# Antibody Fv mutations against biotin attachment protein

Target, biotin attachment protein (residues written without a prefix): MAEYTVVLPQYGMGMQDGEIVRWLKQPGDVVNEGDTLVEVEAAKTTVEVPSPVSGTLTRIVAEVGETIDVRAPIAIIETA

Starting Fv (H: marks the heavy chain and L: the light chain, each numbered sequentially): VH: QVQLVQSGSELKKPGASVKVSCKASGYTSINYYMHWVRQAPGQGLEWMGWINVAIGKPTYADDFKGRFVFSLDTSVSTAYLQISSLKAEDTAVYYCARDNPRILEIAYWGQGTLVTVSS VL: DIVMTQSPLSLPVTPGEPASISCKSSQSLLSQNGVIIFLAWYLQKPGQSPQLLIYWESKRASGVPDRFSGSGSGTDFTLKISRVEAEDVGVYYCKQSLGGHAFGQGTKLEIK

Folding the sequences together gives this model.
Amino acid sequence: MAEYTVVLPQYGMGMQDGEIVRWLKQPGDVVNEGDTLVEVEAAKTTVEVPSPVSGTLTRIVAEVGETIDVRAPIAIIETA
Amino acid sequence: QVQLVQSGSELKKPGASVKVSCKASGYTSINYYMHWVRQAPGQGLEWMGWINVAIGKPTYADDFKGRFVFSLDTSVSTAYLQISSLKAEDTAVYYCARDNPRILEIAYWGQGTLVTVSS
Amino acid sequence: DIVMTQSPLSLPVTPGEPASISCKSSQSLLSQNGVIIFLAWYLQKPGQSPQLLIYWESKRASGVPDRFSGSGSGTDFTLKISRVEAEDVGVYYCKQSLGGHAFGQGTKLEIK
């Protein structure tokens, strides 16, 4: 049982941060690789952040309304 | 500001039980872990485990699987450590500590609770 | 389990001089996505609770003076104090947080 730290990806050259708009998953949810976890607004564009792995979303570390730097943690997924 | 206030010191006999409380204030999000850390007299810090506050799930370090139980009462923002069948070697200061979810590291510590187990 | 080994265990220093504390992990502390090194340093001053100094190998926690710095290479990590002050006395712990948590044994920094 291992923990995967999900970070905010860089979606465009020059992106430095993004604002968490809404979570589509909650702590305790089973997620599959590719499932949308969260919507983020960057440069007036909403982007979807997919889960990079399959497992259980155990933790949301970046809450709605917070501005998160690129490569900073946003969630924890527990893997097999 | 985040504050963790623990219950007062305890003097117990071997075989008894103790319940240490840790009241959190200054931050209302449930998206953190509460950790418990032991420090026996003159010794270093030992991580005992955590409880995931969002889902109520405890995880124990191997040496603390058994007589040690983590629990929550979220209605009063309080975490608990219960130790049953106390032994003399359980004599220690017990800290609660909260992580900072932005950095995923223990960042806030309670003042510690001395539990003394003596005949 | 990931084992953290510190050296030295006792470190007498003269105020104003540098100090260096080593910590070695039994395996890599790099997260699976390759972004974060889960190594932290704590100071426990006499009679106090521990306080966070450094997280993610080299990031200073809020309010920590810049005379404290952390670095590492592979499984070897170092905490440096550029000029030791009297208030720096206490026990320093490294800690891993990649797989559960585990502290090193501690290094007692004393004024000689």

All structures and binding outcomes here are computed predictions, with no measurements behind them.

## Trial 1: H:L104R

The starting Fv is the first template. Its H:L104, in CDR-H3, rests against target P73 and I76. With H:L104R applied, binding to the target is presumably much reduced. The variant has no reliable docked structure, so no new contacts can be assigned. A long, charged side chain probably suits this nonpolar patch poorly, and leucine stays.

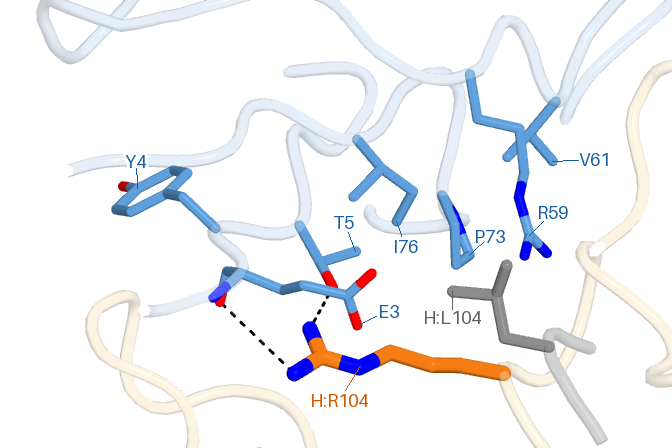
H:L104R near target R59, V61, P73 and I76, with the old side chain in gray, the new one in orange and target residues in blue. Throughout, dashed lines are the polar contacts of just the one model drawn; the text counts only contacts that most of the models share.

## Trial 2: H:D99N

H:D99, in CDR-H3, forms a salt bridge with R59. For H:D99N, predicted binding moves sharply downward, and the complex can no longer be modelled with confidence. Asparagine keeps roughly the shape of aspartate but has no charge, which suggests that the negative charge facing R59 is what matters. The template is unchanged.

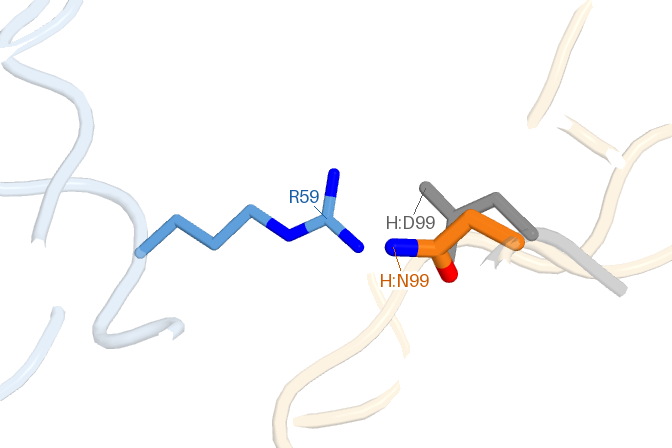
H:D99N, superimposed on the template's pose, with target R59.

## Trial 3: H:P101G

H:P101 lies against V61 from CDR-H3. The mutation H:P101G removes its ring, and predicted affinity holds steady. Glycine only grazes R59 and V61. Neither the packing of proline nor its stiff backbone seems to contribute much here. With no gain to carry forward, the template keeps proline.

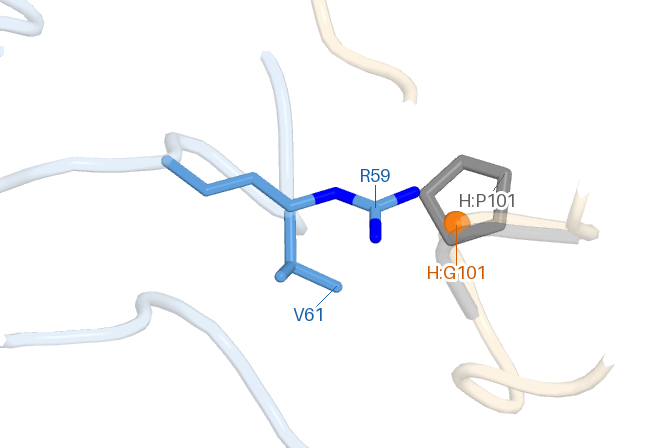
H:P101G with target R59 and V61.

## Trial 4: H:L104Y

H:L104, the CDR-H3 contact with P73 and I76, now becomes tyrosine. With H:L104Y applied, binding is presumably much weaker, and no trustworthy placement on the target emerges. Arginine and tyrosine are both larger than leucine and both end in polar groups, so the site likely favors a compact aliphatic side chain. Leucine is retained.

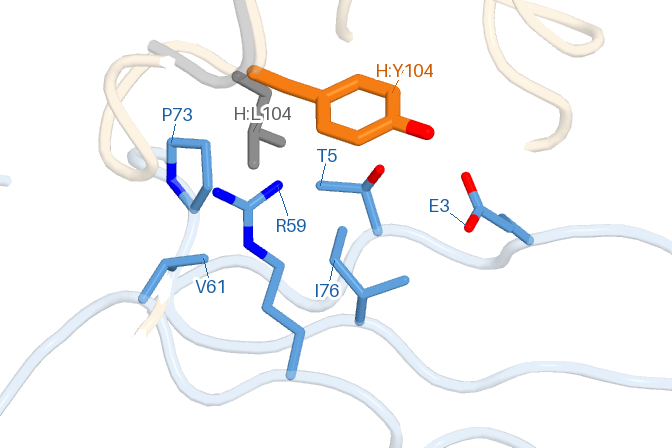
H:L104Y, superimposed on the template's pose, near target R59, V61, P73 and I76.

## Trial 5: H:Y32T

H:Y32, in CDR-H1, makes only marginal contact with R59. For H:Y32T, the direction of predicted binding is steeply downward, and the docking becomes uncertain. So faint a contact does not explain so large a loss. The aromatic ring may support the binder's own loops, and it stays in the template.

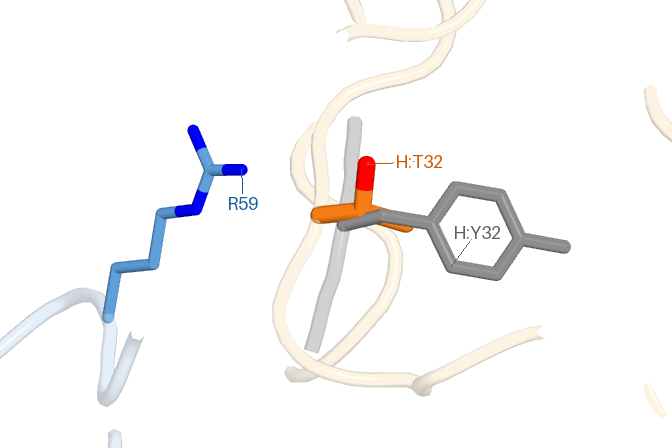
H:Y32T with target R59.

## Trial 6: L:S31D

L:S31, in CDR-L1, has no persistent contact with the target. The binder is modified by L:S31D, and its predicted affinity rises. The aspartate just brushes T5, too lightly to account for the gain. An indirect effect is plausible, perhaps on how the loop presents nearby L:N33 to the target strand. L:S31D joins the template.

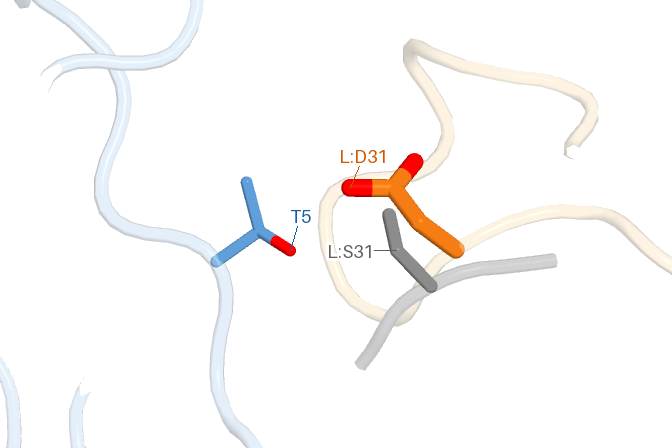
L:S31D with target T5.

## Trial 7: L:Q32D

Next along CDR-L1, L:Q32 leans on Y4. With L:Q32D applied, binding is presumably maintained. Aspartate leans on Y4 as well, despite being shorter and charged, so this contact appears to depend little on the length or amide group of glutamine. The mutation is not carried forward.

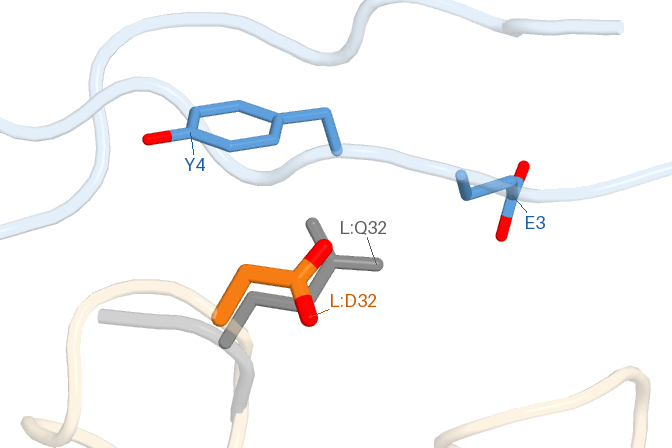
L:Q32D with target E3 and Y4.

## Trial 8: L:I36P

L:I36, in CDR-L1, packs against P73. Under L:I36P, predicted binding heads far downward. Proline makes no lasting target contact. The hydrogen bond from L:N33 to the T5 backbone also disappears, as does the packing of H:N31 on I60 and H:P101 on V61. Losses across both chains suggest that proline distorts the loop and shifts the Fv on the target. Isoleucine stays.

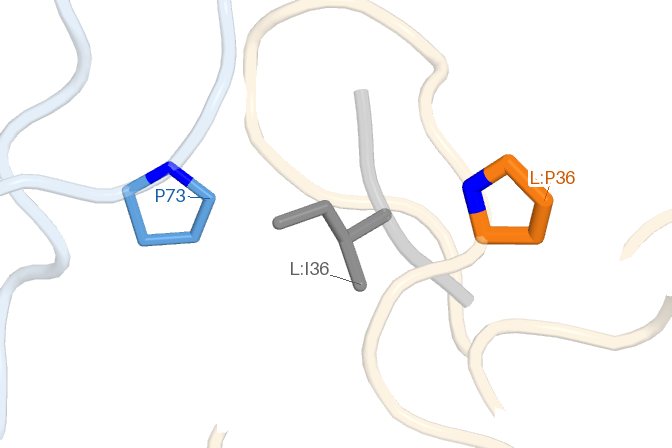
L:I36P with target P73.

## Trial 9: L:N33V

In the current template, L:N33 of CDR-L1 packs against Y4 and hydrogen-bonds to both Y4 and the backbone of T5. L:N33V replaces its amide with a hydrocarbon branch, and predicted affinity falls. Valine still touches Y4, but the hydrogen bonds are gone, and H:P101 loses its packing on V61. This stretch of target strand seems to need a polar partner, so asparagine is kept.

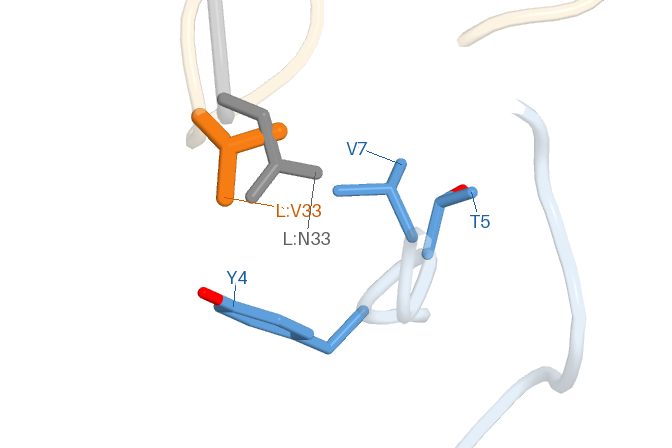
L:N33V with target Y4, T5 and V7.

## Trial 10: L:W56I

L:W56, in CDR-L2, also lies against P73. With L:W56I applied, binding is presumably reduced. Isoleucine fails to stay in touch with the target. Aromatic faces pack well on proline rings, and a smaller side chain probably cannot span the gap, however hydrophobic it is. The template keeps tryptophan.

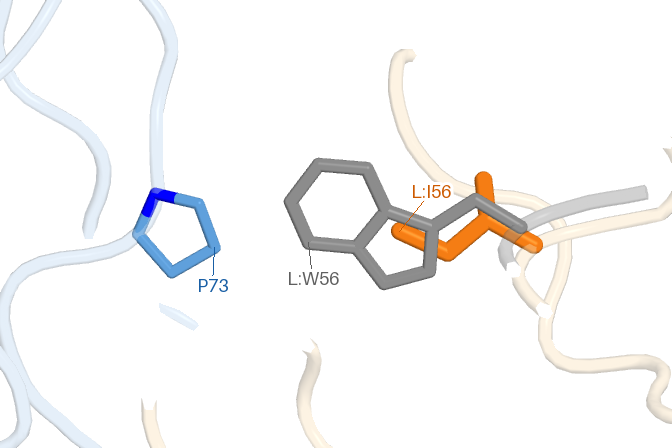
L:W56I with target P73.

## Trial 11: H:N52L

H:N52, in CDR-H2, hydrogen-bonds to the backbone of T58. For H:N52L, the predicted change in binding is downward. Leucine packs on T58 without that bond, while H:N31 gives up its hydrogen bond to E63 and gains a backbone hydrogen bond with R59. A bulkier, nonpolar group beside the polar target backbone may push the neighboring contacts out of place. Asparagine stays.

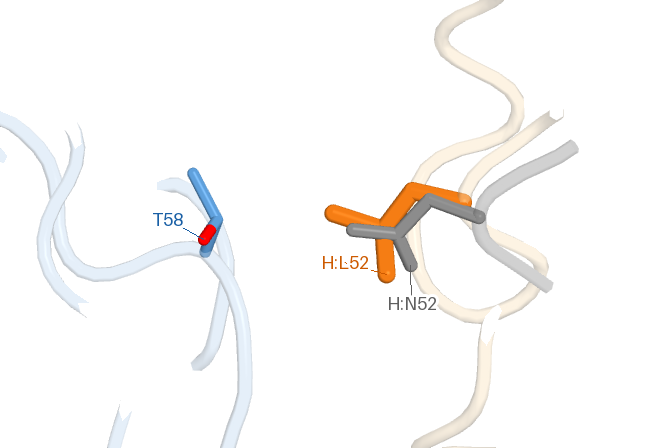
H:N52L with target T58.

## Trial 12: H:R102M

From CDR-H3, H:R102 forms a salt bridge with E66, hydrogen-bonds to the T67 backbone and packs along I68. The binder takes H:R102M, and its predicted affinity falls steeply. Methionine preserves only the packing on I68. The charged, hydrogen-bonding tip of arginine therefore seems to supply most of its value, and the template is unchanged.

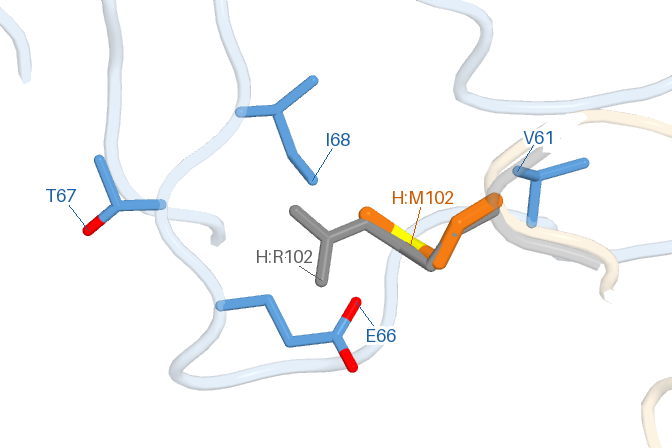
H:R102M with target V61, E66, T67 and I68.

## Trial 13: H:S29N

H:S29, in CDR-H1, hydrogen-bonds to E63. With H:S29N applied, binding is expected to stay about the same. Asparagine makes a hydrogen bond to the same glutamate, so either small polar side chain apparently serves as a donor. Serine remains in the template.

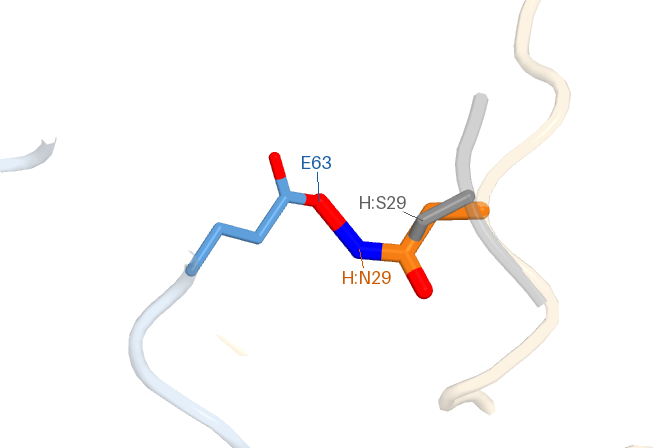
H:S29N with target E63.

## Trial 14: H:N100Q

H:N100 sits in CDR-H3 without any stable contact with the target. For H:N100Q, predicted binding moves upward. Glutamine makes no stable contact either, and neighboring H:P101 loses its packing on V61. The contacts do not explain the gain, though the extra methylene may let the loop settle differently. H:N100Q joins L:S31D in the template.

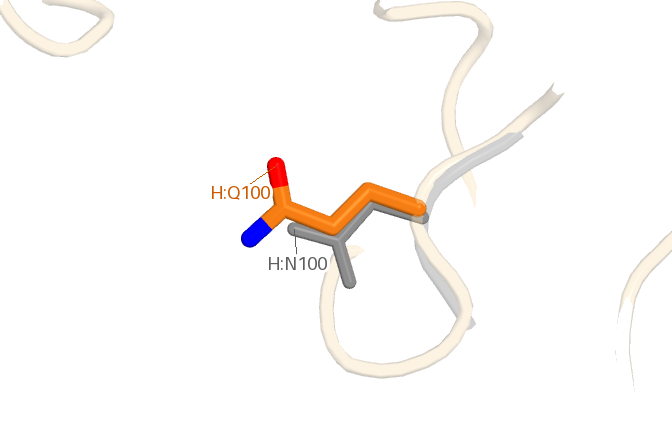
H:N100Q, with no target residue near enough to be drawn.

## Trial 15: L:D31T

L:D31, the aspartate introduced into CDR-L1, lightly touches T5. It is exchanged through L:D31T, and predicted affinity drops. Threonine touches T5 just as lightly, but L:N33 loses its hydrogen bond to Y4 and its packing on V7. Aspartate has now outperformed both serine and threonine, which fits the idea that its carboxylate helps position L:N33. It stays.

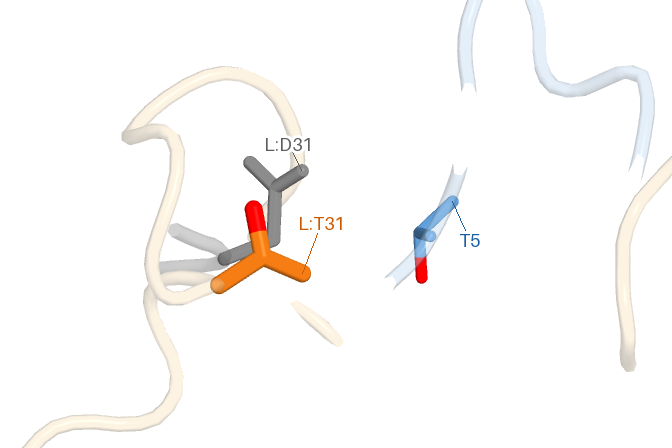
L:D31T with target T5.

## Trial 16: H:P101K

In the present template, H:P101 only skims R59 and V61. With H:P101K applied, binding is presumably unchanged. Lysine hydrogen-bonds to the V61 backbone, packs against E63 and forms a salt bridge with E66. H:N31 also gains a backbone hydrogen bond with R59, and H:Y33 a hydrogen bond to T58. The cost of desolvating and ordering a flexible, charged side chain may cancel these additions. Proline is kept.

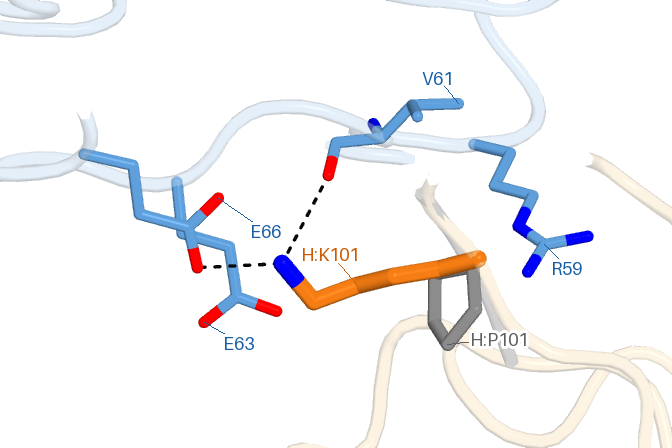
H:P101K with target R59, V61, E63 and E66.

## Trial 17: H:P101R

The same CDR-H3 proline, in faint contact with R59 and V61, now becomes arginine. For H:P101R, the direction of predicted binding is upward. Arginine hydrogen-bonds to the V61 backbone, packs against V61 and E63, and forms salt bridges with both E63 and E66. H:Y33 again gains its bond to T58, but lysine produced that too without benefit.

The likelier advantage is the broad guanidinium group, which engages both glutamates where lysine pairs only with E66. H:P101R enters the template.

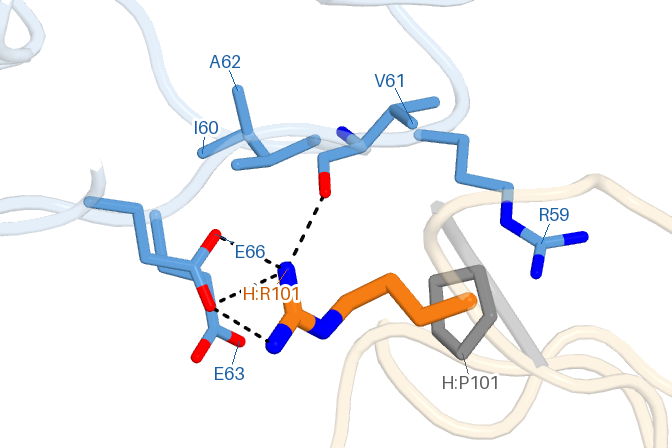
H:P101R with target R59, I60, V61, A62, E63 and E66.

## Trial 18: H:N52S

H:N52 still holds the T58 backbone by a hydrogen bond from CDR-H2. The binder is modified by H:N52S, and its predicted affinity holds steady. Serine has no consistent target contact, and the salt bridge between H:K57 and E78 is lost as well. Neither interaction seems essential in this template. That makes the earlier loss with leucine more likely a matter of bulk or nonpolar character than of the missing bond alone. Asparagine is retained.

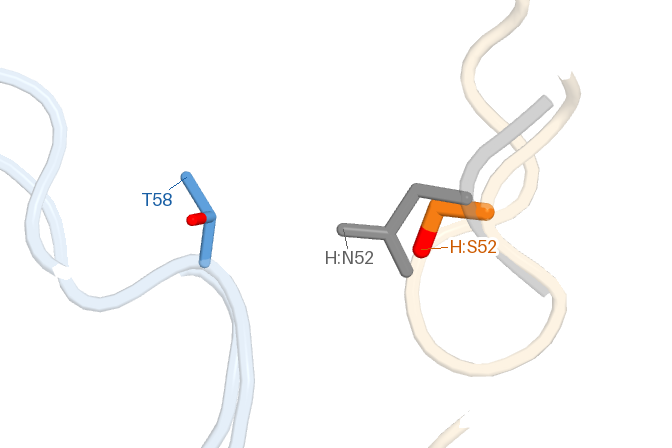
H:N52S with target T58.

## Final design

The best design carries L:S31D, H:N100Q and H:P101R. It is predicted to bind far better than the starting Fv, and its interface is modelled with confidence.

Final sequence: VH: QVQLVQSGSELKKPGASVKVSCKASGYTSINYYMHWVRQAPGQGLEWMGWINVAIGKPTYADDFKGRFVFSLDTSVSTAYLQISSLKAEDTAVYYCARDQRRILEIAYWGQGTLVTVSS VL: DIVMTQSPLSLPVTPGEPASISCKSSQSLLDQNGVIIFLAWYLQKPGQSPQLLIYWESKRASGVPDRFSGSGSGTDFTLKISRVEAEDVGVYYCKQSLGGHAFGQGTKLEIK

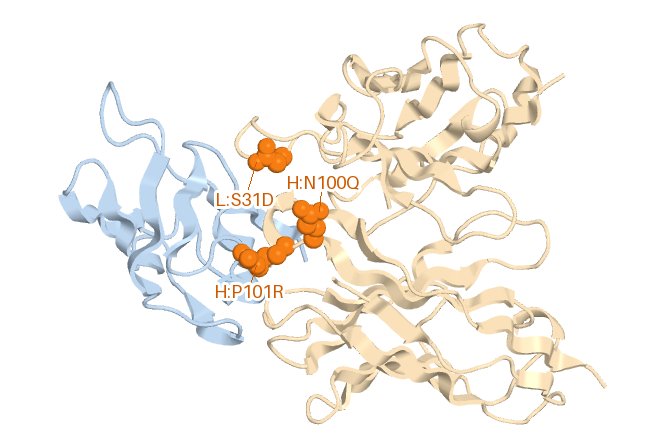
The final complex, with the target in pale blue, the binder in pale orange and the side chains that differ from the start as orange spheres.

## What this target wants from a binder

The predictions favor a CDR-H3 that matches the target's charges. H:D99 needs its negative charge opposite R59, and H:R102 its charged tip at E66. At H:101, arginine reaches both E63 and E66, whereas lysine and glycine do no better than proline.

They also favor well-fitted nonpolar packing around P73: leucine at H:104, which also covers I76, isoleucine at L:36 and tryptophan at L:56. Along Y4 and T5, the preferred partner is the hydrogen-bonding amide of L:N33.

Some preferences lie at positions with little or no target contact, namely aspartate at L:31, tyrosine at H:32 and glutamine at H:100, which may act through loop shape. There is more freedom at H:29, L:32 and H:52, where the small polar replacements tried are tolerated.

The predictions argue against neutralizing H:D99 or H:R102, putting large polar-tipped residues at H:104, placing proline at L:36, shrinking H:Y32 or L:W56, and using hydrophobic replacements for L:N33 or H:N52.